Antibody Fv edits at a strand-rich site on a bacterial domain

This site mixes strand backbone, aliphatic side chains and charges of both signs, so a binder must cover nonpolar surface while giving nearby polar groups partners in place of water. The target is the gamma-butyrobetaine hydroxylase-like N-terminal domain-containing protein from Ignavibacteriota. All structures and binding effects described here are predicted by computation, not measured.

Target sequence: MKPVQIRVIDKKKLFIKWDDETESEIGLEKLRKRCPCATCLAEREKQSKSYIPILNENEVKIININQVGNYAITVTWKDGHNTGIYEYPFLKKLADEK

Starting Fv: VH: QVQLVQSGAEVKKPGSSVKVSCKASGGTLSIYKVSWVRQAPGQGLEWMGWILSKYRRTNYAQKFQGRVIITADESSNTAYMELNSLKSEDTAVYYCAKSVDGWELESDPIHHKFEVIWGQGTMVTVSS VL: DIVLTQTPLSLPVSLGDQASISCRSSQSLVDDDGDTLLHWYLQKPGQSPKLLIYKASNRASGVPDRFSGSGSGTDFTLKISRVEAEDLGVYFCSQTLNDDRYTFGAGTKLELK

Computed backbone of the complex, before any changes:
Amino acid sequence: MKPVQIRVIDKKKLFIKWDDETESEIGLEKLRKRCPCATCLAEREKQSKSYIPILNENEVKIININQVGNYAITVTWKDGHNTGIYEYPFLKKLADEK
Amino acid sequence: QVQLVQSGAEVKKPGSSVKVSCKASGGTLSIYKVSWVRQAPGQGLEWMGWILSKYRRTNYAQKFQGRVIITADESSNTAYMELNSLKSEDTAVYYCAKSVDGWELESDPIHHKFEVIWGQGTMVTVSS
Amino acid sequence: DIVLTQTPLSLPVSLGDQASISCRSSQSLVDDDGDTLLHWYLQKPGQSPKLLIYKASNRASGVPDRFSGSGSGTDFTLKISRVEAEDLGVYFCSQTLNDDRYTFGAGTKLELK
Repeated sequence: MKPVQIRVIDKKKLFIKWDDETESEIGLEKLRKRCPCATCLAEREKQSKSYIPILNENEVKIININQVGNYAITVTWKDGHNTGIYEYPFLKKLADEK
Repeated sequence: QVQLVQSGAEVKKPGSSVKVSCKASGGTLSIYKVSWVRQAPGQGLEWMGWILSKYRRTNYAQKFQGRVIITADESSNTAYMELNSLKSEDTAVYYCAKSVDGWELESDPIHHKFEVIWGQGTMVTVSS
Repeated sequence: DIVLTQTPLSLPVSLGDQASISCRSSQSLVDDDGDTLLHWYLQKPGQSPKLLIYKASNRASGVPDRFSGSGSGTDFTLKISRVEAEDLGVYFCSQTLNDDRYTFGAGTKLELK
């Protein structure tokens, strides 16, 4: 399963069309809060289970998306954070949650 | 490449309504803003409104507020523009236009794409 | 609504001339993200408009490099370094600031002397 189209909707959602013609949506706050990079993972491990991060506008605005091999994307956020590698199965998992 | 195909020319009487269709061949309309723009003979371009149909959002030019209804049918990948209470000054070519702003991953290398795809136009003539 | 004023309304040229078209906005077209939402279209006779320049200065796909856009805030210019026969038609500026109510300039007809 690989994406054929990615789009940001209303500055709030990441839309993905997959190669099997199914579609996924992920809220940008969720995408940022679940960033899989080592720094973000370590930060989440230090938080209590009830912690709710507050993100500013620049932390949830996407300015670029780049492909990583044939298996993932990286996202550049307006605050400059760009270290997360979002593998396609992980993106699908995030879209299917809730 | 996506094409937008509009319904055929229409001749209408004053006071009637017209509904013009805009069908996309390939590519989804519902996640993109689809605008309607008209051009009276020998005149400039006049934006009427847009729809973002997946999220049930519309926006209309003040001039057409209350007379224009823009809708879409996701199952047929078709947008519609209905203009009511037609007057002779509504004689124009009516265009639909799809605004594209996103990343295409089938392209190698991946790149951000910005384009606007226009339908061929639909002539609507209002005459008494 | 945002008013776009184009000058000149008619621009007679000879092939090979440099051409310059102005668009002035009644208010700034810079959004919160720093993007300038001013675009240029060419409409040839009997055809739909075609995007030339987006966000003030970016050439659309397939547009020759003899076309360039410049400007910021409220004042914008489209330049054609050497006019070719295929460049004749009507040029429109357009704004899409904040995806609110879009507007067009009145158009500039580029035509042979």

Numbering is sequential along each chain and follows no antibody scheme. Each design is made from, and compared with, the best so far, called the parent sequence.

Design 1. Heavy-chain Gly102Ser increases predicted affinity and is carried forward. In CDR-H3, glycine only grazes target Ile6, whereas serine rests against target Gln5 and Arg7. The small side chain probably fills space over the strand and may also stiffen the loop.

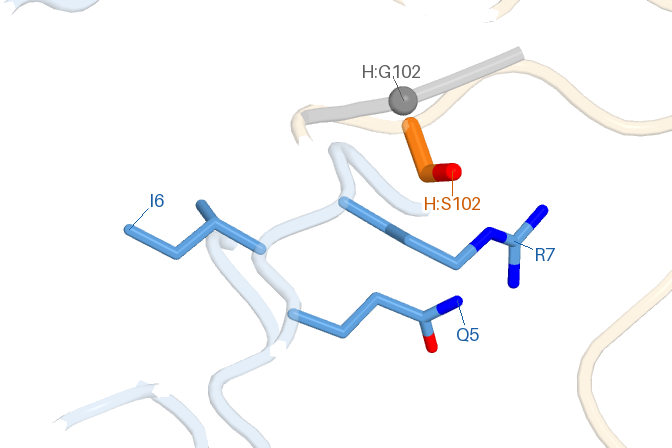
Heavy-chain Gly102Ser, with the old residue in gray, the new in orange, and target Gln5, Ile6 and Arg7 in blue. These views use one predicted model apiece and draw its polar contacts as dashes; the text follows the consensus of the predictions, so the two can differ.

Design 2. With heavy-chain Tyr32His and Leu52Asp, predicted affinity decreases sharply. In the parent sequence, Tyr32 (CDR-H1) hydrogen-bonds to target Gln5 and lies against Arg7, while Leu52 (CDR-H2) brushes target Asp10. The variant cannot be placed reliably. A shorter ring or repulsion between aspartates could be responsible, and both edits are dropped.

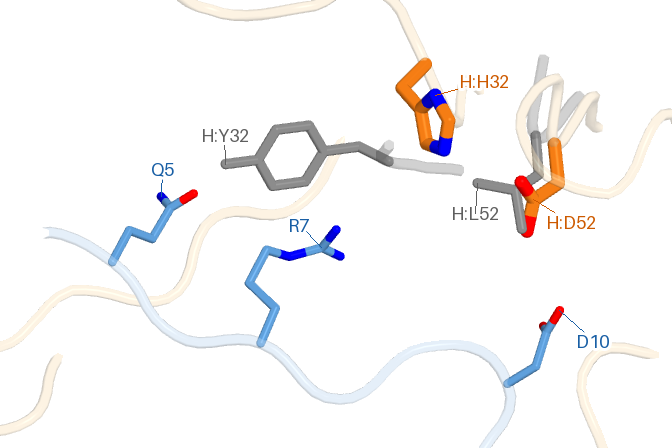
Heavy-chain Tyr32His and Leu52Asp, laid onto the parent pose, with target Gln5, Arg7 and Asp10.

Design 3. Heavy-chain Ile110Leu causes a large decrease in predicted affinity. This CDR-H3 isoleucine sits against target Ile65, Asn66 and Gln67, but leucine makes only glancing contacts. Heavy-chain Leu105 and Glu106 also lose their packing against target Gln5 and Val4, respectively. Since the two side chains are isomers, the position of the branch seems to matter.

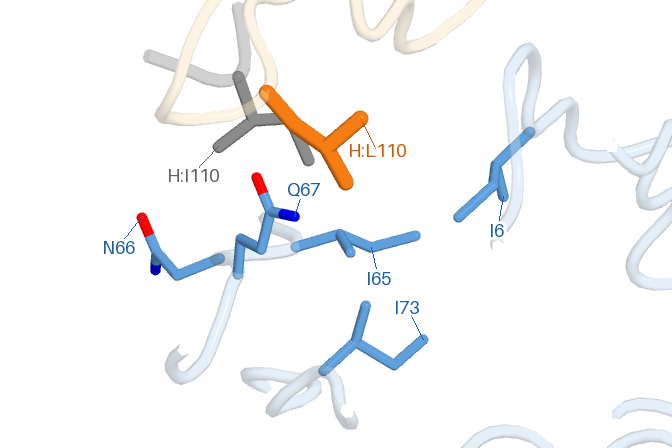
Heavy-chain Ile110Leu with target Ile6, Ile65, Asn66, Gln67 and Ile73.

Design 4. Pairing heavy-chain Tyr32Trp with light-chain Asp35Gln decreases predicted affinity. Tryptophan covers target Gln5 and Arg7 but lacks tyrosine's hydrogen bond, and the CDR-L1 glutamine gives up a salt bridge to target Lys61. Salt bridges from other residues to target Asp10 and Lys11 also disappear. Either edit may contribute, and neither is kept.

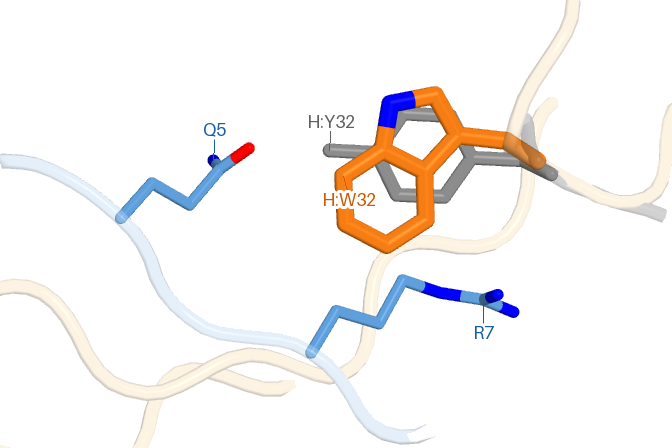
Heavy-chain Tyr32Trp with target Gln5 and Arg7.

Design 5. Heavy-chain Ser99Asp and Trp103Ala together decrease predicted affinity greatly. Within CDR-H3, Ser99 scarcely reaches target Arg7, while Trp103 contacts target Ile6, Val8, Asn64 and Ile65 and hydrogen-bonds to Asn64. Losing the indole is the likelier cause, but the edits are not separated and the variant has no dependable modelled complex.

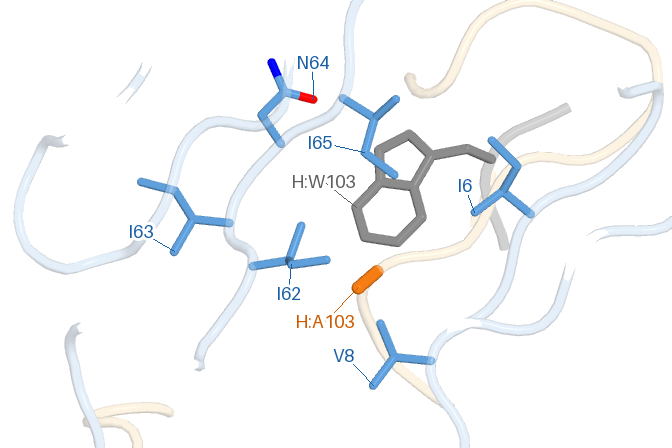
Heavy-chain Trp103Ala, laid onto the parent pose, with target Ile6, Val8 and Ile62 to Ile65.

Design 6. Heavy-chain Tyr32Glu with Asp101Gln gives a steep decrease in predicted affinity. The tyrosine that engages target Gln5 and Arg7 is removed, along with a CDR-H3 aspartate that lightly touches Arg7. The new binding geometry is uncertain, but glutamate may be a poor substitute for the ring, even beside an arginine.

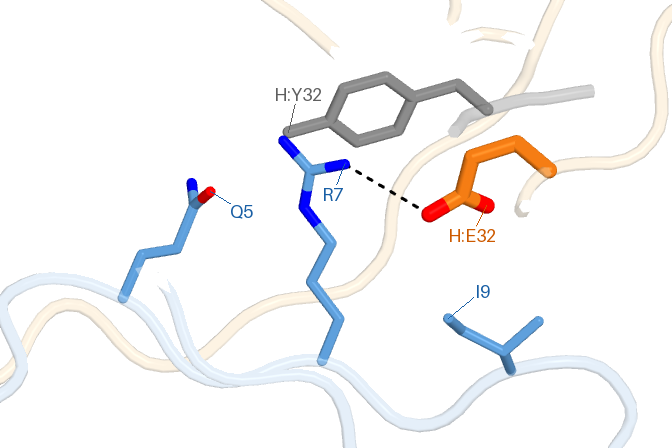
Heavy-chain Tyr32Glu with target Gln5, Arg7 and Ile9.

Design 7. Light-chain Asp35Arg leaves predicted affinity essentially unchanged and is not kept. The salt bridge to target Lys61 is lost, as are polar contacts elsewhere with target Gln5, Asp10 and Lys11. Light-chain Asp32 now pairs with Lys61, suggesting that neighboring acids in CDR-L1 can stand in for one another.

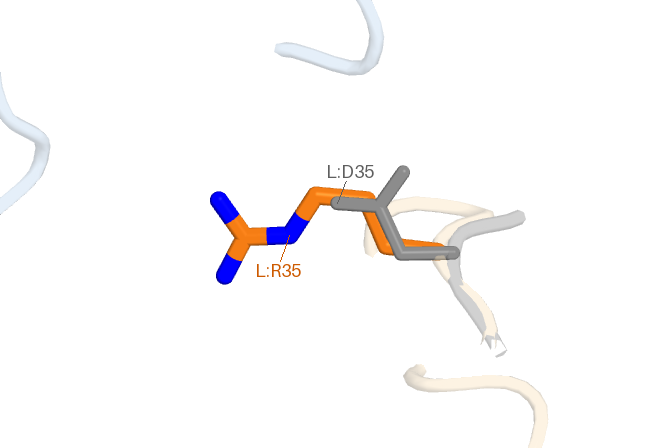
Light-chain Asp35Arg, with the parent binder laid onto the new pose and no target residue close enough to draw.

Design 8. With heavy-chain Thr28His and Asp108Gly, predicted affinity increases, and both join the parent sequence. Neither original residue has a steady target contact. Now His28 (CDR-H1) grazes target Glu23 and Gly108 (CDR-H3) grazes target Gln67. New backbone hydrogen bonds link heavy-chain Glu106 to target Val4 and heavy-chain Ile110 to target Gln67. Glycine may let the loop settle, though neither edit is tested alone.

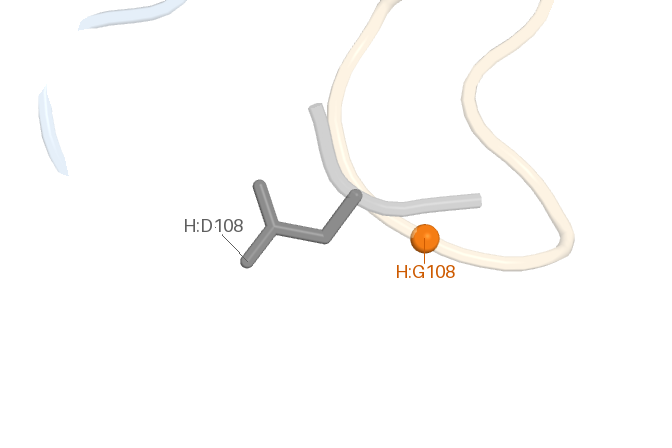
Heavy-chain Asp108Gly, with no target residue close enough to draw.

Design 9. Heavy-chain Val100Gly and His112Tyr increase predicted affinity and are both retained. Direct contacts explain little, as both CDR-H3 positions lack steady ones beforehand and only Gly100 gains a light touch, on target Arg7. The benefit may be indirect: heavy-chain His28 hydrogen-bonds to target Glu23, heavy-chain Ile31 meets target Ile9, and heavy-chain Asp101 gains a backbone hydrogen bond to target Arg7.

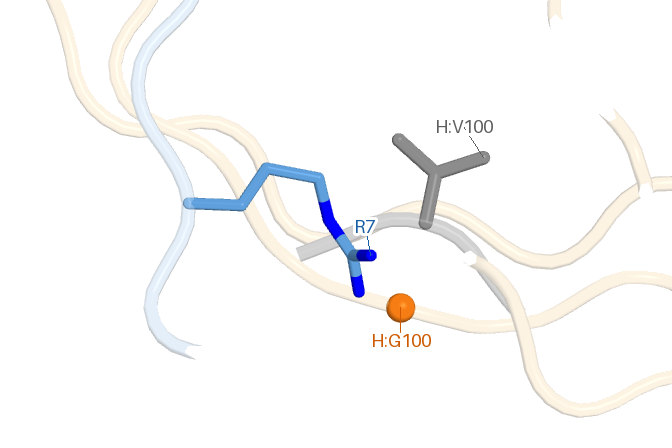
Heavy-chain Val100Gly with target Arg7.

Design 10. After heavy-chain Leu52His and Tyr55Thr, predicted affinity decreases sharply. Leu52 already leans on target Asp10, and both new CDR-H2 residues hydrogen-bond to it. However, Tyr55's packing across target Ile9, Lys13 and Glu25 is gone, along with its hydrogen bond to Glu25. The added polar contacts apparently cannot replace that broad aromatic coverage, although His52 may carry its own cost.

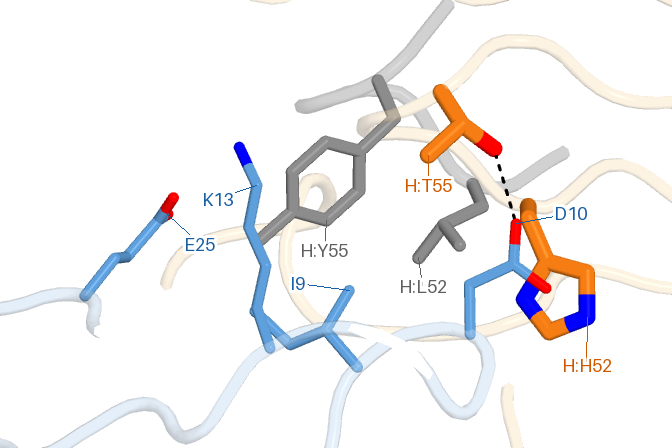
Heavy-chain Tyr55Thr and Leu52His with target Ile9, Asp10, Lys13 and Glu25.

Design 11. Heavy-chain Ile110Asn greatly decreases predicted affinity. Asparagine keeps neither the packing along target Ile65 to Gln67 nor the backbone hydrogen bond to Gln67, and heavy-chain Glu106 loses its backbone pairing with target Val4. Isoleucine's shape and nonpolar surface probably help seat the surrounding loop.

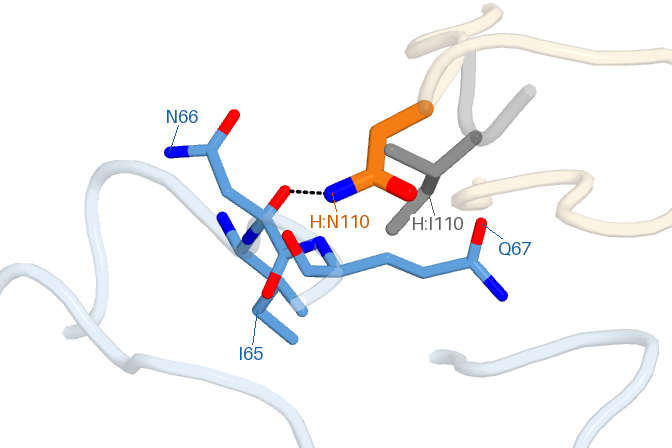
Heavy-chain Ile110Asn with target Ile65, Asn66 and Gln67.

Design 12. Heavy-chain Trp103His produces a large decrease in predicted affinity. Histidine preserves backbone pairing with target Ile6 and contact with Ile65, but loses the packing against Ile6, Val8 and Asn64 and the hydrogen bond to Asn64. Its single ring appears too small and polar for this largely aliphatic patch.

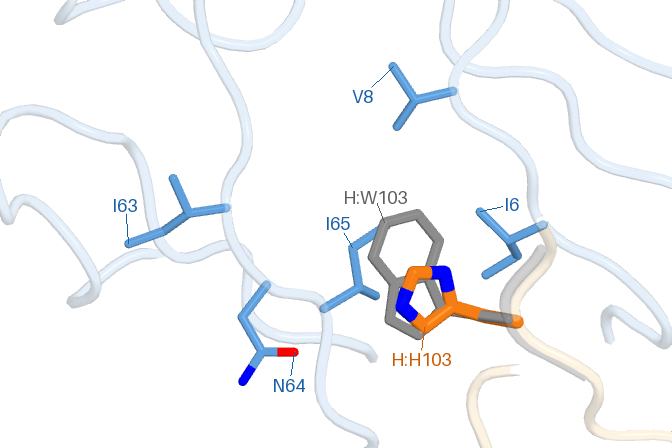
Heavy-chain Trp103His with target Ile6, Val8 and Ile63 to Ile65.

Design 13. Combining heavy-chain Ser102Glu and Leu105Gly decreases predicted affinity. Glu102 adds a hydrogen bond to target Gln5. Gly105 keeps backbone pairing with target Val4 and bonds to Lys2, but forfeits leucine's packing against target Pro3 to Ile6 and Gln67. Flanking heavy-chain Glu104 and Glu106 lose hydrogen bonds too. The missing leucine plausibly outweighs the gains.

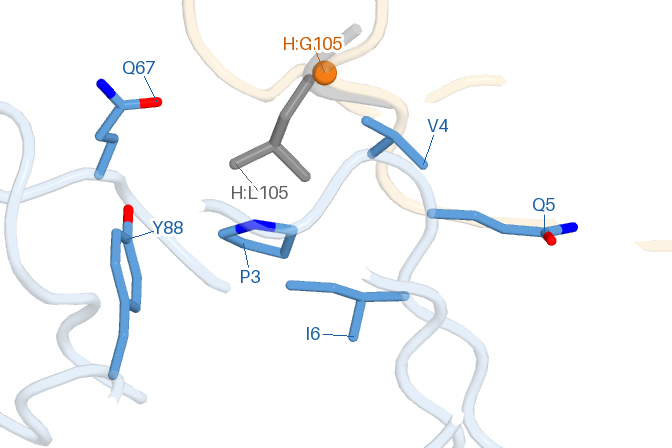
Heavy-chain Leu105Gly with target Pro3 to Ile6, Gln67 and Tyr88.

Design 14. With heavy-chain Trp103Arg, predicted affinity decreases steeply. Like histidine, arginine retains only the backbone bond to target Ile6 and packing against Ile65. Length alone seems insufficient, as a flexible, charged side chain lacks the indole's wide nonpolar face.

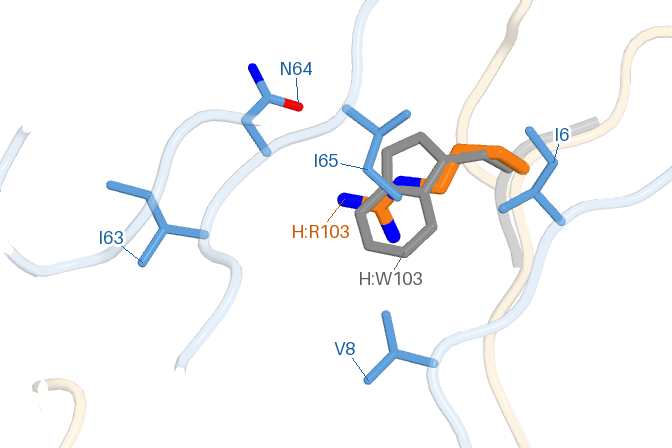
Heavy-chain Trp103Arg with target Ile6, Val8 and Ile63 to Ile65.

Design 15. Heavy-chain Ser102Ala and Ile110Thr decrease predicted affinity. Alanine contacts target Gln5 and Arg7 as serine does, although heavy-chain Tyr32 loses its bond to Gln5. Threonine trades packing along target Ile65 to Gln67 for added hydrogen bonding to Gln67. Its isoleucine-like beta branch might explain a milder loss than with leucine or asparagine, but the paired edit leaves this uncertain.

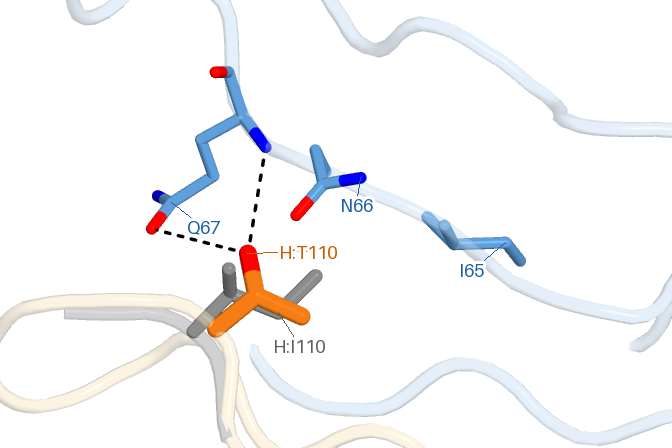
Heavy-chain Ile110Thr with target Ile65, Asn66 and Gln67.

Design 16. Heavy-chain Asp101Asn brings a decrease in predicted affinity. The backbone hydrogen bond to target Arg7 persists, so the contacts offer no explanation. Weaker electrostatic attraction to the arginine is one possibility.

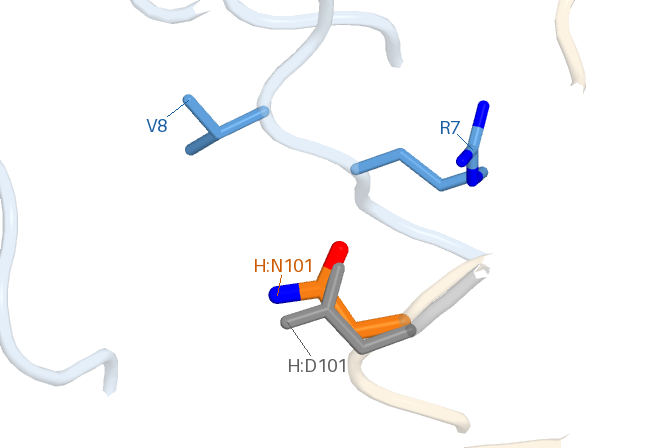
Heavy-chain Asp101Asn with target Arg7 and Val8.

Design 17. With light-chain Asp32Asn, predicted affinity holds about level, and the parent sequence stands. The edit removes a negative charge near target Glu57 but also loses a backbone hydrogen bond to target Lys78, while light-chain Asp99 approaches the like-charged target Asp10. These effects may cancel.

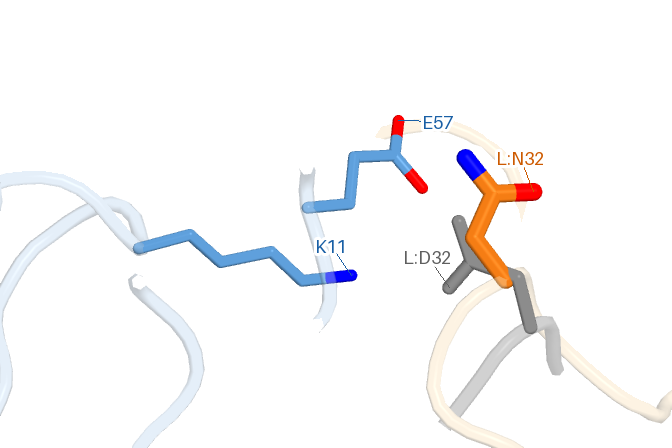
Light-chain Asp32Asn with target Lys11 and Glu57.

The best overall is design 9, whose predicted affinity is far above that of the starting Fv and whose interface is modelled with confidence. It carries heavy-chain Thr28His, Val100Gly, Gly102Ser, Asp108Gly and His112Tyr.

Final Fv: VH: QVQLVQSGAEVKKPGSSVKVSCKASGGHLSIYKVSWVRQAPGQGLEWMGWILSKYRRTNYAQKFQGRVIITADESSNTAYMELNSLKSEDTAVYYCAKSGDSWELESGPIHYKFEVIWGQGTMVTVSS VL: DIVLTQTPLSLPVSLGDQASISCRSSQSLVDDDGDTLLHWYLQKPGQSPKLLIYKASNRASGVPDRFSGSGSGTDFTLKISRVEAEDLGVYFCSQTLNDDRYTFGAGTKLELK

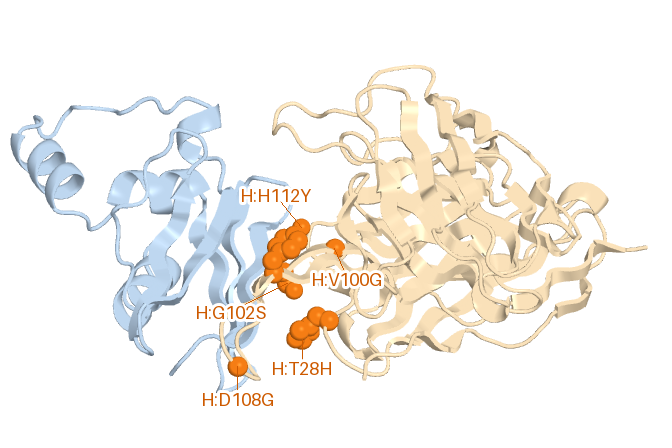
The final complex, with the target in pale blue, the binder in pale orange and side chains that differ from the start as orange spheres.

For this target, the predictions favor a heavy-chain CDR-H3 that pairs its backbone with target Val4 and Ile6 and supplies well-fitted nonpolar side chains: tryptophan at 103, isoleucine at 110 and, less certainly, leucine at 105. Near target Arg7, they prefer aspartate to asparagine at heavy-chain 101 and serine to glycine at 102. Paired edits suggest keeping heavy-chain Tyr32 and Tyr55, which combine ring packing with hydrogen bonds, and support heavy-chain His28 with Gly108, and Gly100 with Tyr112. Light-chain positions 32 and 35 each tolerate losing an acid. The predictions disfavor shrinking or reshaping the aromatic and aliphatic anchors, even in exchange for new hydrogen bonds.